Designing an antibody Fv against TnpW

One arginine, on a loop of the target, lay where the antibody's heavy and light chains met. It belonged to TnpW, a transposon-encoded protein from bacteria. The structures and outcomes that follow were all computed rather than measured, so every effect on binding is a prediction.

The target sequence was: MPKTRYEVPEIDVKVSGGQKKFVRYKEGVELYSLGRHTFEVIAKEAGAVYRVKRCVLVNTQKVDEYLENFCDGNNPSI

The starting design was: VH: QVQLQQSGPRLVRPSQTLSLTCAISGDSVSSTAALWSWIRQSPSRGLEWLGRTYYRSKWYNDYAVSVKSRITVNPDTSRNQFTLQLNSVTPEDTALYYCARIGLDSLEYAFDYWGQGTLVTVSS VL: QSALTQPASVSGSPGQSITISCTGTSSEGVDIDYATWYQQHPDKAPKVLLYYVDWRSSGVSSRFSGSKSGNTASLTISGLQAEDQADYHCSSVDSSDNDVFGGGTKLTVL

Predicted structure:
């Protein structure tokens, strides 16, 4: 039998700063202040989507790493 | 698009095995982003999820506690279908049976495609 | 019986709003944040309306909205129309991540 999401050791682990390591899509939309379609695209592009039985979870550390690609700090003309 | 076509007998005697087949087109039964379920419906119980099969490097099954001792859901990759077997049926197993898919790669995490339904009567 | 409880029937007149409830009978067994709503017309398979409590499926009218409070999810249909007369089913997932359905609600449009 595959594990439930409650049997995955990292499911409720929080990262530095109190953020959950894994969130549902809806939690991620709220956490990142993005539209649901935008967040779902970003989560997939970040390779952050996990399918655990019937549930889908998003790894927040991978999303955070991916979002660094959109940082304007490396564009001095703006 | 994805279509689910059901087949199987509509009359089953008590104590026998109910067997139904769900043929899939427009998707693969071995898709790693899909779950393939059987759901039944009766006036007294409404919709009742029975179980599923899905592929994640190997085949897995999950079954509802209420039928877990009697149910088997199997994939058939060569025919691109999956089956329901429910052993030792009683008249309380009389229901409209559906096969249905959840696509975990879609934006809608719900049962998005359903078979046409098969009304199965368990009677002497 | 079912891990999700719905009223057996509700009714309303055209133009009114109605609300259908779906309550988890064990808060540790059902994750109401996965609440999903289906509409089913006679002789047809269910069709998804909402998922994740209040996200509308593609093509679903904004007259259908969802909410939750505690361990109860609610479907609200505003501007009730004759075509809304149907059975409505809620579903969610249990502590084993298995799907569970409520008993269903028959909506009559008067």
């Amino acid at each position: 039998m595959p594990k439930t999401r409650y049997e995955v050791p990292e499911i409720d682990v929080k990262v530095s700063g109190g953020q959950k390591k894994f969130v549902r899509y809806k939690e991620g939309v709220e956490l990142y202040s993005l539209g649901r379609h935008t967040f779902e695209v970003i989560a997939k592009e970040a390779g952050a989507v996990y399918r655990v039985k019937r549930c889908v979870l998003v790894n927040t550390q991978k999303v955070d790493e991916y979002l660094e690609n959109f940082c304007d700090g490396n564009n001095p003309s703006i | 698009q994805v279509q689910l076509q059901q087949s199987g007998p509509r009359l089953v005697r008590p104590s026998q095995t109910l067997s139904l087949t769900c043929a899939i087109s427009g998707d693969s039964v071995s898709s790693t982003a899909a779950l393939w379920s059987w759901i039944r419906q009766s006036p007294s119980r409404g919709l009742e999820w029975l179980g599923r099969t899905y592929y994640r490097s190997k085949w897995y099954n999950d079954y509802a506690v209420s039928v877990k001792s009697r149910i088997t859901v199997n994939p058939d990759t060569s025919r691109n279908q999956f089956t329901l077997q429910l052993n030792s049926v009683t008249p309380e197993d009389t229901a409209l049976y559906y096969c249905a898919r959840i696509g975990l790669d879609s934006l809608e995490y719900a049962f998005d495609y359903w078979g046409q339904g098969t009304l199965v009567t368990v009677s002497s | 019986q079912s891990a999700l409880t719905q009223p057996a029937s509700v009714s309303g007149s055209p133009g009114q709003s109605i609300t259908i409830s779906c309550t988890g009978t064990s808060s540790e067994g059902v994750d109401i944040d996965y609440a999903t709503w289906y509409q089913q017309h006679p002789d047809k398979a269910p069709k998804v309306l909402l998922y994740y409590v209040d996200w509308r499926s593609s093509g679903v009218s904004s007259r259908f909205s969802g909410s939750k409070s505690g361990n109860t999810a609610s479907l609200t249909i505003s501007g009730l129309q004759a075509e809304d007369q149907a059975d409505y089913h809620c579903s969610s997932v249990d502590s084993s991540d298995n799907d569970v359905f409520g008993g269903g609600t028959k909506l009559t449009v008067l």

Counting sequentially along each chain, with no antibody numbering scheme, that arginine was target Arg54. Heavy Leu35, heavy Ile102 and light Val93 were among the residues against it, and light Asp99 paired with its charge. The site also included the target's positively charged Arg24, Lys26, Arg51 and Lys53.

The first step was heavy Leu104→Thr + heavy Tyr109→Ser, both in CDR-H3. The leucine had touched target Arg51, Arg54 and Val56, with a backbone hydrogen bond to Arg51. The tyrosine had rested on target Tyr25 and Val56, its backbone bonding to Arg54. The prediction was a better binder, and both mutations were kept. The threonine added a hydrogen bond to target Arg51, and the serine bonded to target Arg54. Small hydroxyl side chains may have suited these arginines, though neither mutation could be credited alone.

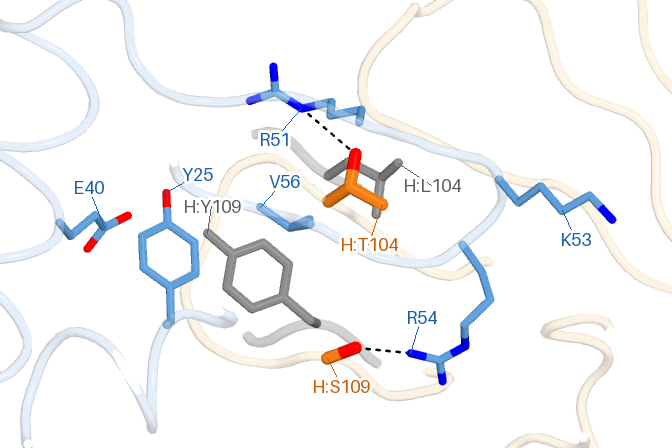
Heavy Leu104→Thr + heavy Tyr109→Ser, with old side chains gray, new ones orange, and target residues including Arg51, Arg54 and Val56 blue. Dashes in these pictures mark polar contacts in a single prediction; the text counts only contacts that most of the models share.

Next came light Tyr34→His in CDR-L1, where the tyrosine had hydrogen-bonded to target Arg24 and touched target Cys55. Predicted binding was on a par with the best design so far, and the tyrosine stayed. Histidine still lay against target Arg24 but bonded to target Arg54, perhaps an even trade.

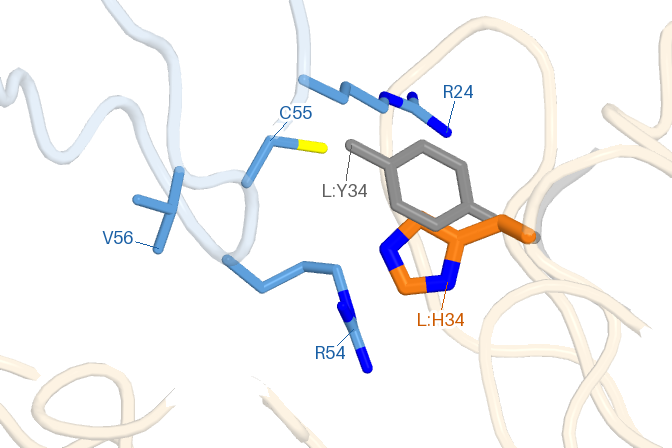
Light Tyr34→His beside target Arg24, Arg54, Cys55 and Val56.

Heavy Tyr54→Gln replaced a CDR-H2 ring that had leaned on target Lys53. In the model, this variant underperformed the best design so far. Glutamine kept contact with the lysine and bonded to its backbone, while heavy Arg52 left target Arg54. A broad ring against the lysine's hydrocarbon stem may have been worth more than the new bond.

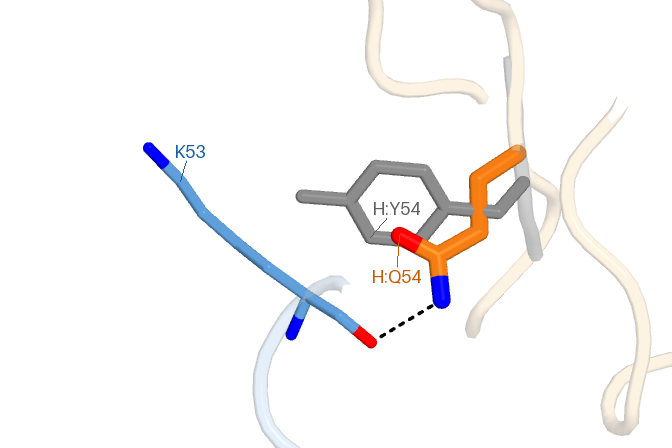
Heavy Tyr54→Gln beside target Lys53.

Light Tyr34→Phe + light Asp99→Asn altered the tyrosine bonded to target Arg24 and the CDR-L3 aspartate that formed a salt bridge with target Arg54. This was probably a far worse binder, and it could not be placed reliably on the target. Both mutations preserved shape while removing a hydroxyl or a charge, and either loss could have mattered.

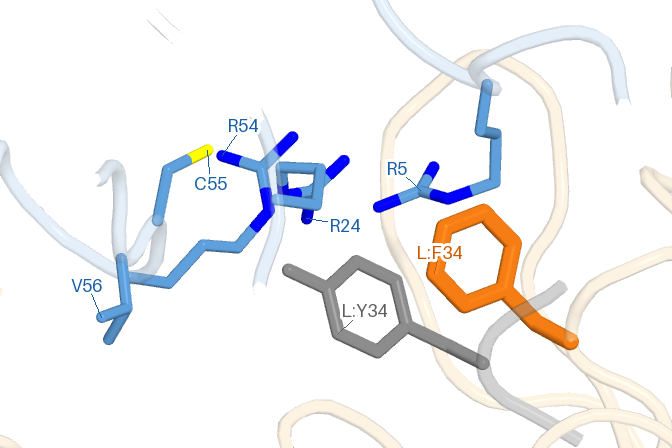
Light Tyr34→Phe with nearby target residues, including Arg24, Arg54 and Cys55.

Light Tyr52→Glu changed a CDR-L2 residue that lay against target Lys26 and made a backbone hydrogen bond to it. The computed result was a loss relative to the best design so far. Glutamate retained those contacts and gained a salt bridge to target Arg24, but packing on target Arg51 and Cys55 diminished elsewhere. The added charge apparently did not make up for the ring.

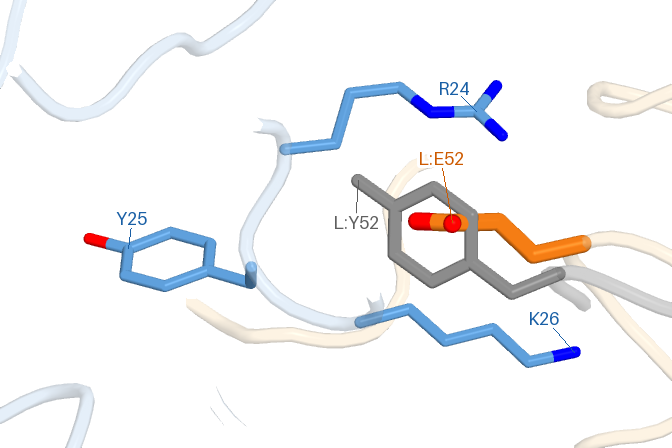
Light Tyr52→Glu beside target Arg24, Tyr25 and Lys26.

Heavy Ser109→Glu + light Asp99→Gln changed two partners of target Arg54, the first hydrogen-bonded to it and the second paired with its charge. Predicted binding fell far below the best design so far, with no dependable arrangement of the complex. An acid on the heavy chain seemingly could not stand in for the one removed from the light chain, though the longer glutamate might also have crowded the arginine.

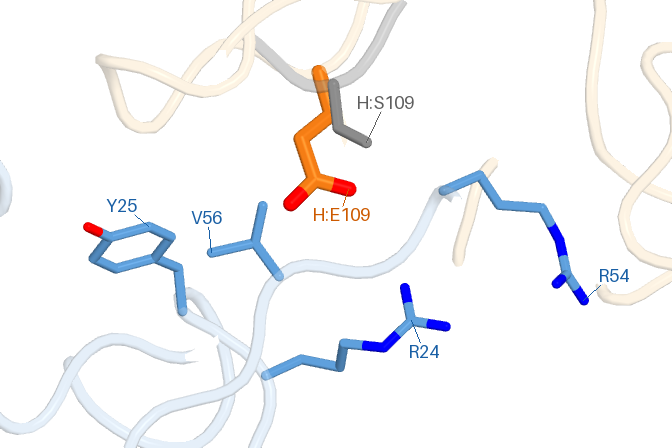
Heavy Ser109→Glu with target Arg24, Tyr25, Arg54 and Val56.

The next step was heavy Ile102→Thr + light Trp55→Phe. The CDR-H3 isoleucine had only grazed target Arg54 in this design, while the CDR-L2 tryptophan had covered target Lys26, Val29 and Arg36 on the helical part of the site. The prediction was a much worse binder, too uncertain in position for contacts to be read. Both mutations removed nonpolar surface, a plausible cause that could not be divided between them.

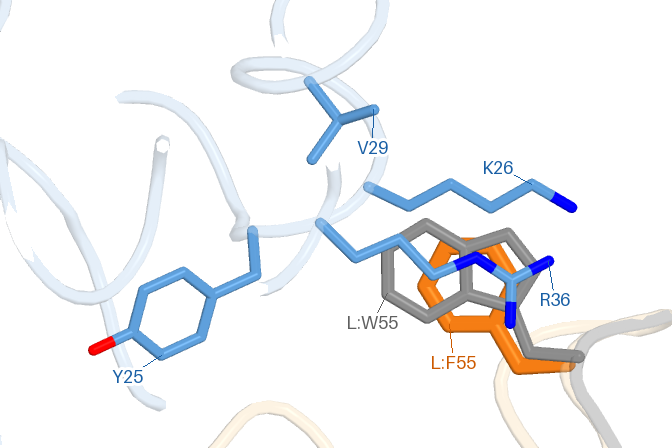
Light Trp55→Phe, with the variant laid onto the earlier design's pose, near target Tyr25, Lys26, Val29 and Arg36.

Heavy Arg56→Asn, in CDR-H2, replaced an arginine that had just brushed target Arg51 and Lys53. Modelled binding showed a gain over the best design so far, and the mutation was carried forward. Asparagine made only marginal contact with target Arg51 here, so the likelier benefit was the removal of a positive charge facing two others.

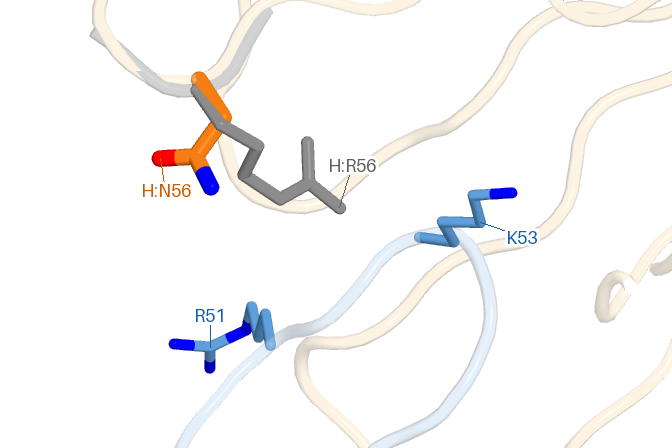
Heavy Arg56→Asn beside target Arg51 and Lys53.

Heavy Thr32→Ser + light Asp99→Ala shortened a CDR-H1 residue at the fringe of target Arg51 and the aspartate paired with target Arg54. The variant was predicted to underperform the best design so far by a wide margin, and no trustworthy complex emerged. Three different replacements of light Asp99 had now accompanied large losses. That pointed to its salt bridge, although each had come with a second mutation.

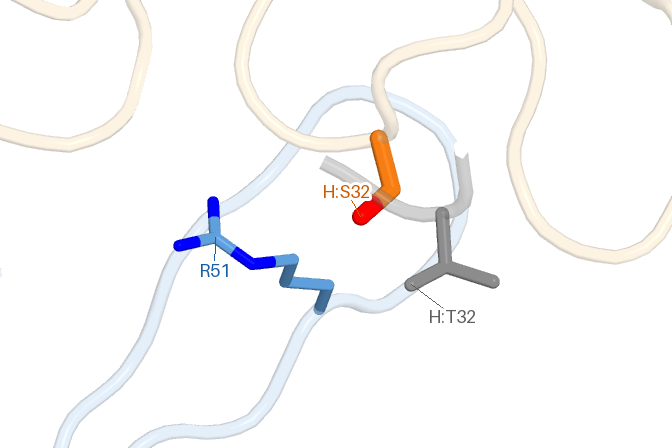
Heavy Thr32→Ser beside target Arg51.

Light Asp31→Trp exchanged a CDR-L1 acid, salt-bridged to target Arg24, for a large aromatic. This was probably a worse binder. Tryptophan found no lasting contact, and other binder residues lost packing on target Lys53, Arg54 and Cys55. The missing charge, the added bulk or both may have been responsible.

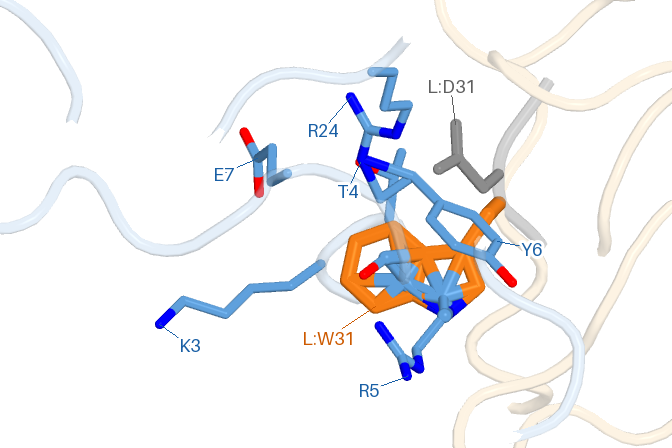
Light Asp31→Trp near target Arg24 and the target stretch from Lys3 to Glu7.

Light Val93→Asp put an acid in CDR-L3 where valine had pressed against target Arg54. The predicted result was parity with the best design so far, so valine remained. Aspartate only skimmed target Arg24, Arg54 and Cys55 and formed no salt bridge. Contacts gained and lost elsewhere may have cancelled out.

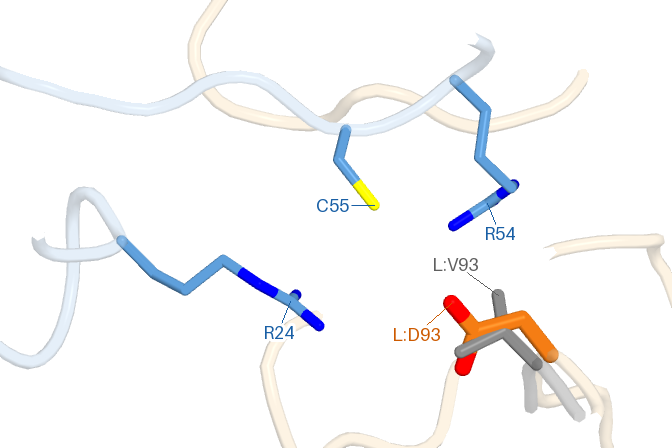
Light Val93→Asp with target Arg24, Arg54 and Cys55.

Light Val53→Asp made the same exchange in CDR-L2, at a valine that had scarcely reached target Lys26. In predicted binding it outperformed the best design so far, and it was kept. The aspartate also hardly touched the lysine, but light Tyr34 gained contact with target Lys26, and light Tyr52 with target Arg24 and Tyr25. That packing, or longer-range attraction to the positive patch, may have outweighed several losses, including the salt bridge from light Asp31 to target Arg24.

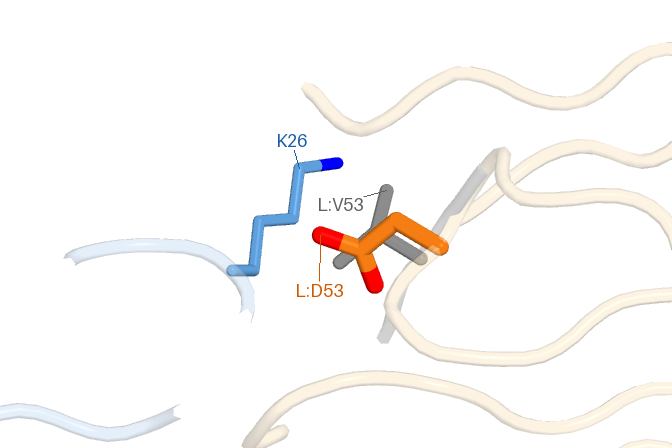
Light Val53→Asp beside target Lys26.

Heavy Val29→Ile enlarged a CDR-H1 residue that had no consistent contact with the target. It was probably a neutral change and was not adopted. Isoleucine did not engage the target either, which presumably explained the indifference.

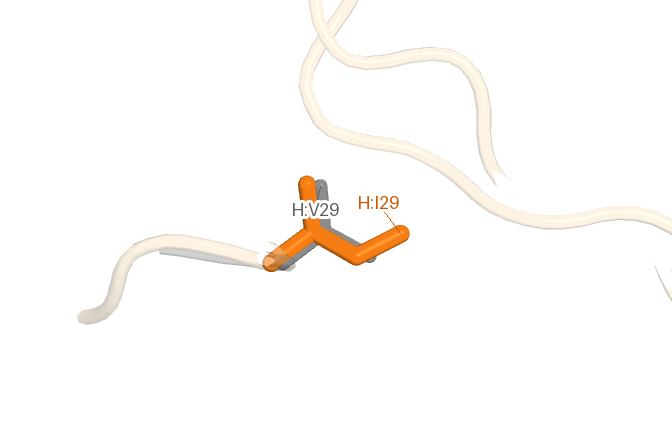
Heavy Val29→Ile, with the old binder laid onto the new pose and no target residue close enough to draw.

Heavy Tyr54→Trp returned to the ring resting on target Lys53. Computed binding came out level with the best design so far, and tyrosine was retained. Tryptophan lay against the same lysine, with some contacts added elsewhere. Taken with the glutamine result, this suggested that either aromatic ring served the position.

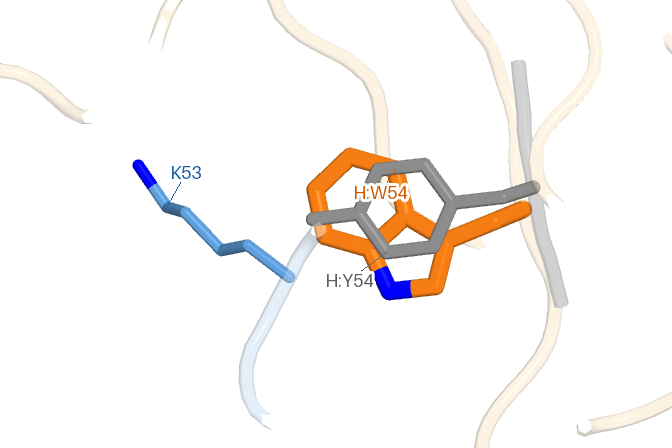
Heavy Tyr54→Trp beside target Lys53.

Heavy Ser109→Asn + light Asp53→Glu changed the serine whose backbone bonded to target Arg54 and the acid just within reach of target Lys26. The variant's modelled binding paralleled the best design so far, which stayed in place. Asparagine kept the backbone bond and added another to the arginine, while glutamate remained at the lysine's edge. Both mutations preserved polarity or charge, perhaps the reason little changed.

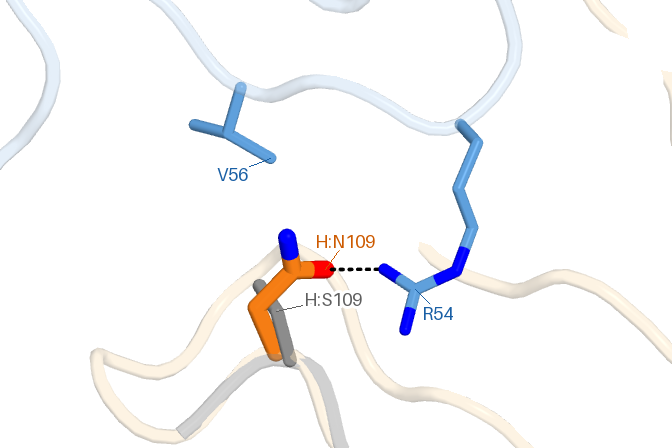
Heavy Ser109→Asn beside target Arg54 and Val56.

Light Tyr52→Phe + light Asp54→Arg came next, both in CDR-L2. The tyrosine had spanned target Arg24, Tyr25 and Lys26, with a backbone bond to the lysine, and the aspartate had formed a salt bridge with that same lysine. The prediction was a far worse binder. Phenylalanine kept the packing but lost the bond, and arginine set a positive charge beside target Lys26. Repulsion seemed the likelier cause, though the mutations were not tried separately.

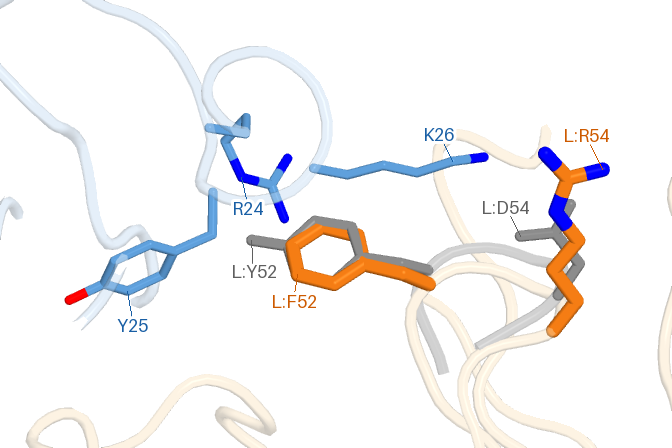
Light Tyr52→Phe + light Asp54→Arg with target Arg24, Tyr25 and Lys26.

Heavy Ile102→Thr was then tried alone, in a design where the isoleucine sat against target Arg54. Predicted binding showed a loss relative to the best design so far. Threonine held no stable contact, suggesting that the smaller, more polar side chain could not support the arginine.

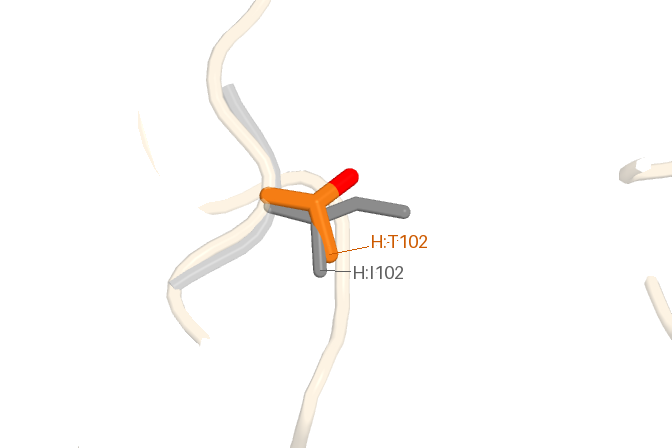
Heavy Ile102→Thr, with the old binder laid onto the new pose and no target residue near enough to draw.

Heavy Ile102→Asp offered target Arg54 an opposite charge in place of that nonpolar contact. In the model, it greatly underperformed the best design so far. Aspartate hardly reached the arginine, and the backbone bond from heavy Ser109 disappeared, along with some packing on target Arg24 and Arg36. The position appeared to need hydrophobic bulk, and an acid without a salt bridge may have been costly to shield from water.

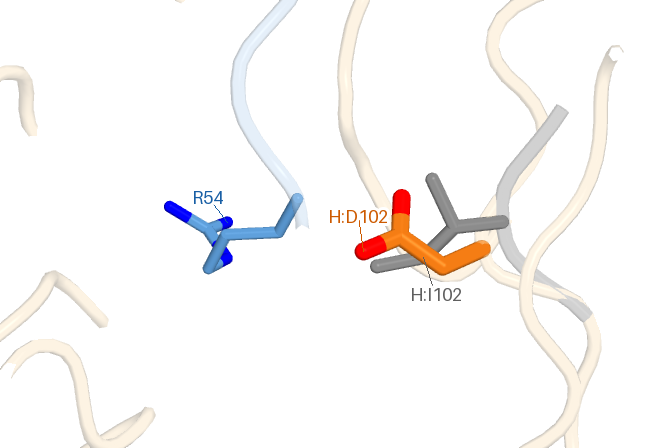
Heavy Ile102→Asp near target Arg54, with the old binder laid onto the new pose.

The best design overall carried heavy Leu104→Thr + heavy Tyr109→Ser + heavy Arg56→Asn + light Val53→Asp. It was predicted to bind far better than the start, with moderate confidence in the modelled interface.

Its sequence was: VH: QVQLQQSGPRLVRPSQTLSLTCAISGDSVSSTAALWSWIRQSPSRGLEWLGRTYYNSKWYNDYAVSVKSRITVNPDTSRNQFTLQLNSVTPEDTALYYCARIGTDSLESAFDYWGQGTLVTVSS VL: QSALTQPASVSGSPGQSITISCTGTSSEGVDIDYATWYQQHPDKAPKVLLYYDDWRSSGVSSRFSGSKSGNTASLTISGLQAEDQADYHCSSVDSSDNDVFGGGTKLTVL

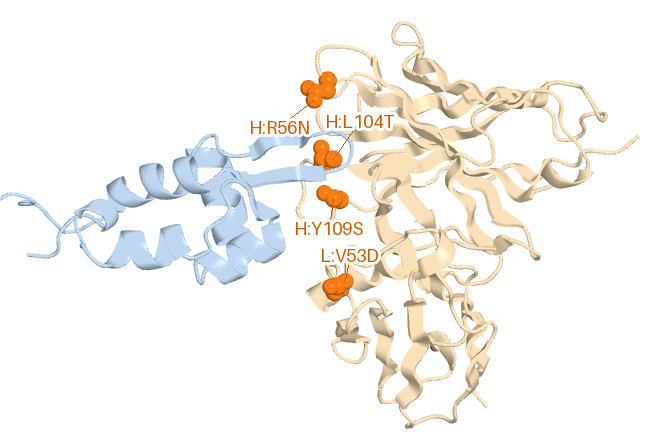
The whole final complex, with the target pale blue, the binder pale orange and the side chains that differ from the start as orange spheres.

What the predictions favored, first, was a mixed setting for target Arg54: hydrophobic bulk at heavy 102 and, judging from paired mutations, an acid at light 99. Small polar residues at heavy 104 and 109 helped as a pair, bonding to target Arg51 and Arg54. Target Lys53 was best served by an aromatic ring at heavy 54, and heavy 56 did better as a neutral asparagine, which in the final model bonded to the backbone of target Arg51.

Around target Arg24 and Lys26, the favored design combined rings at light 34, 52 and 55 with acids at light 31, 33, 53 and 54, though not all were tested individually. The predictions argued against arginine facing the target's positive residues, against tryptophan at light 31, and against assuming that an acid would help anywhere on this basic surface. Added negative charge was favored at the edge of the interface, but brought no predicted gain, and sometimes a large loss, where it replaced a side chain already packed against the target.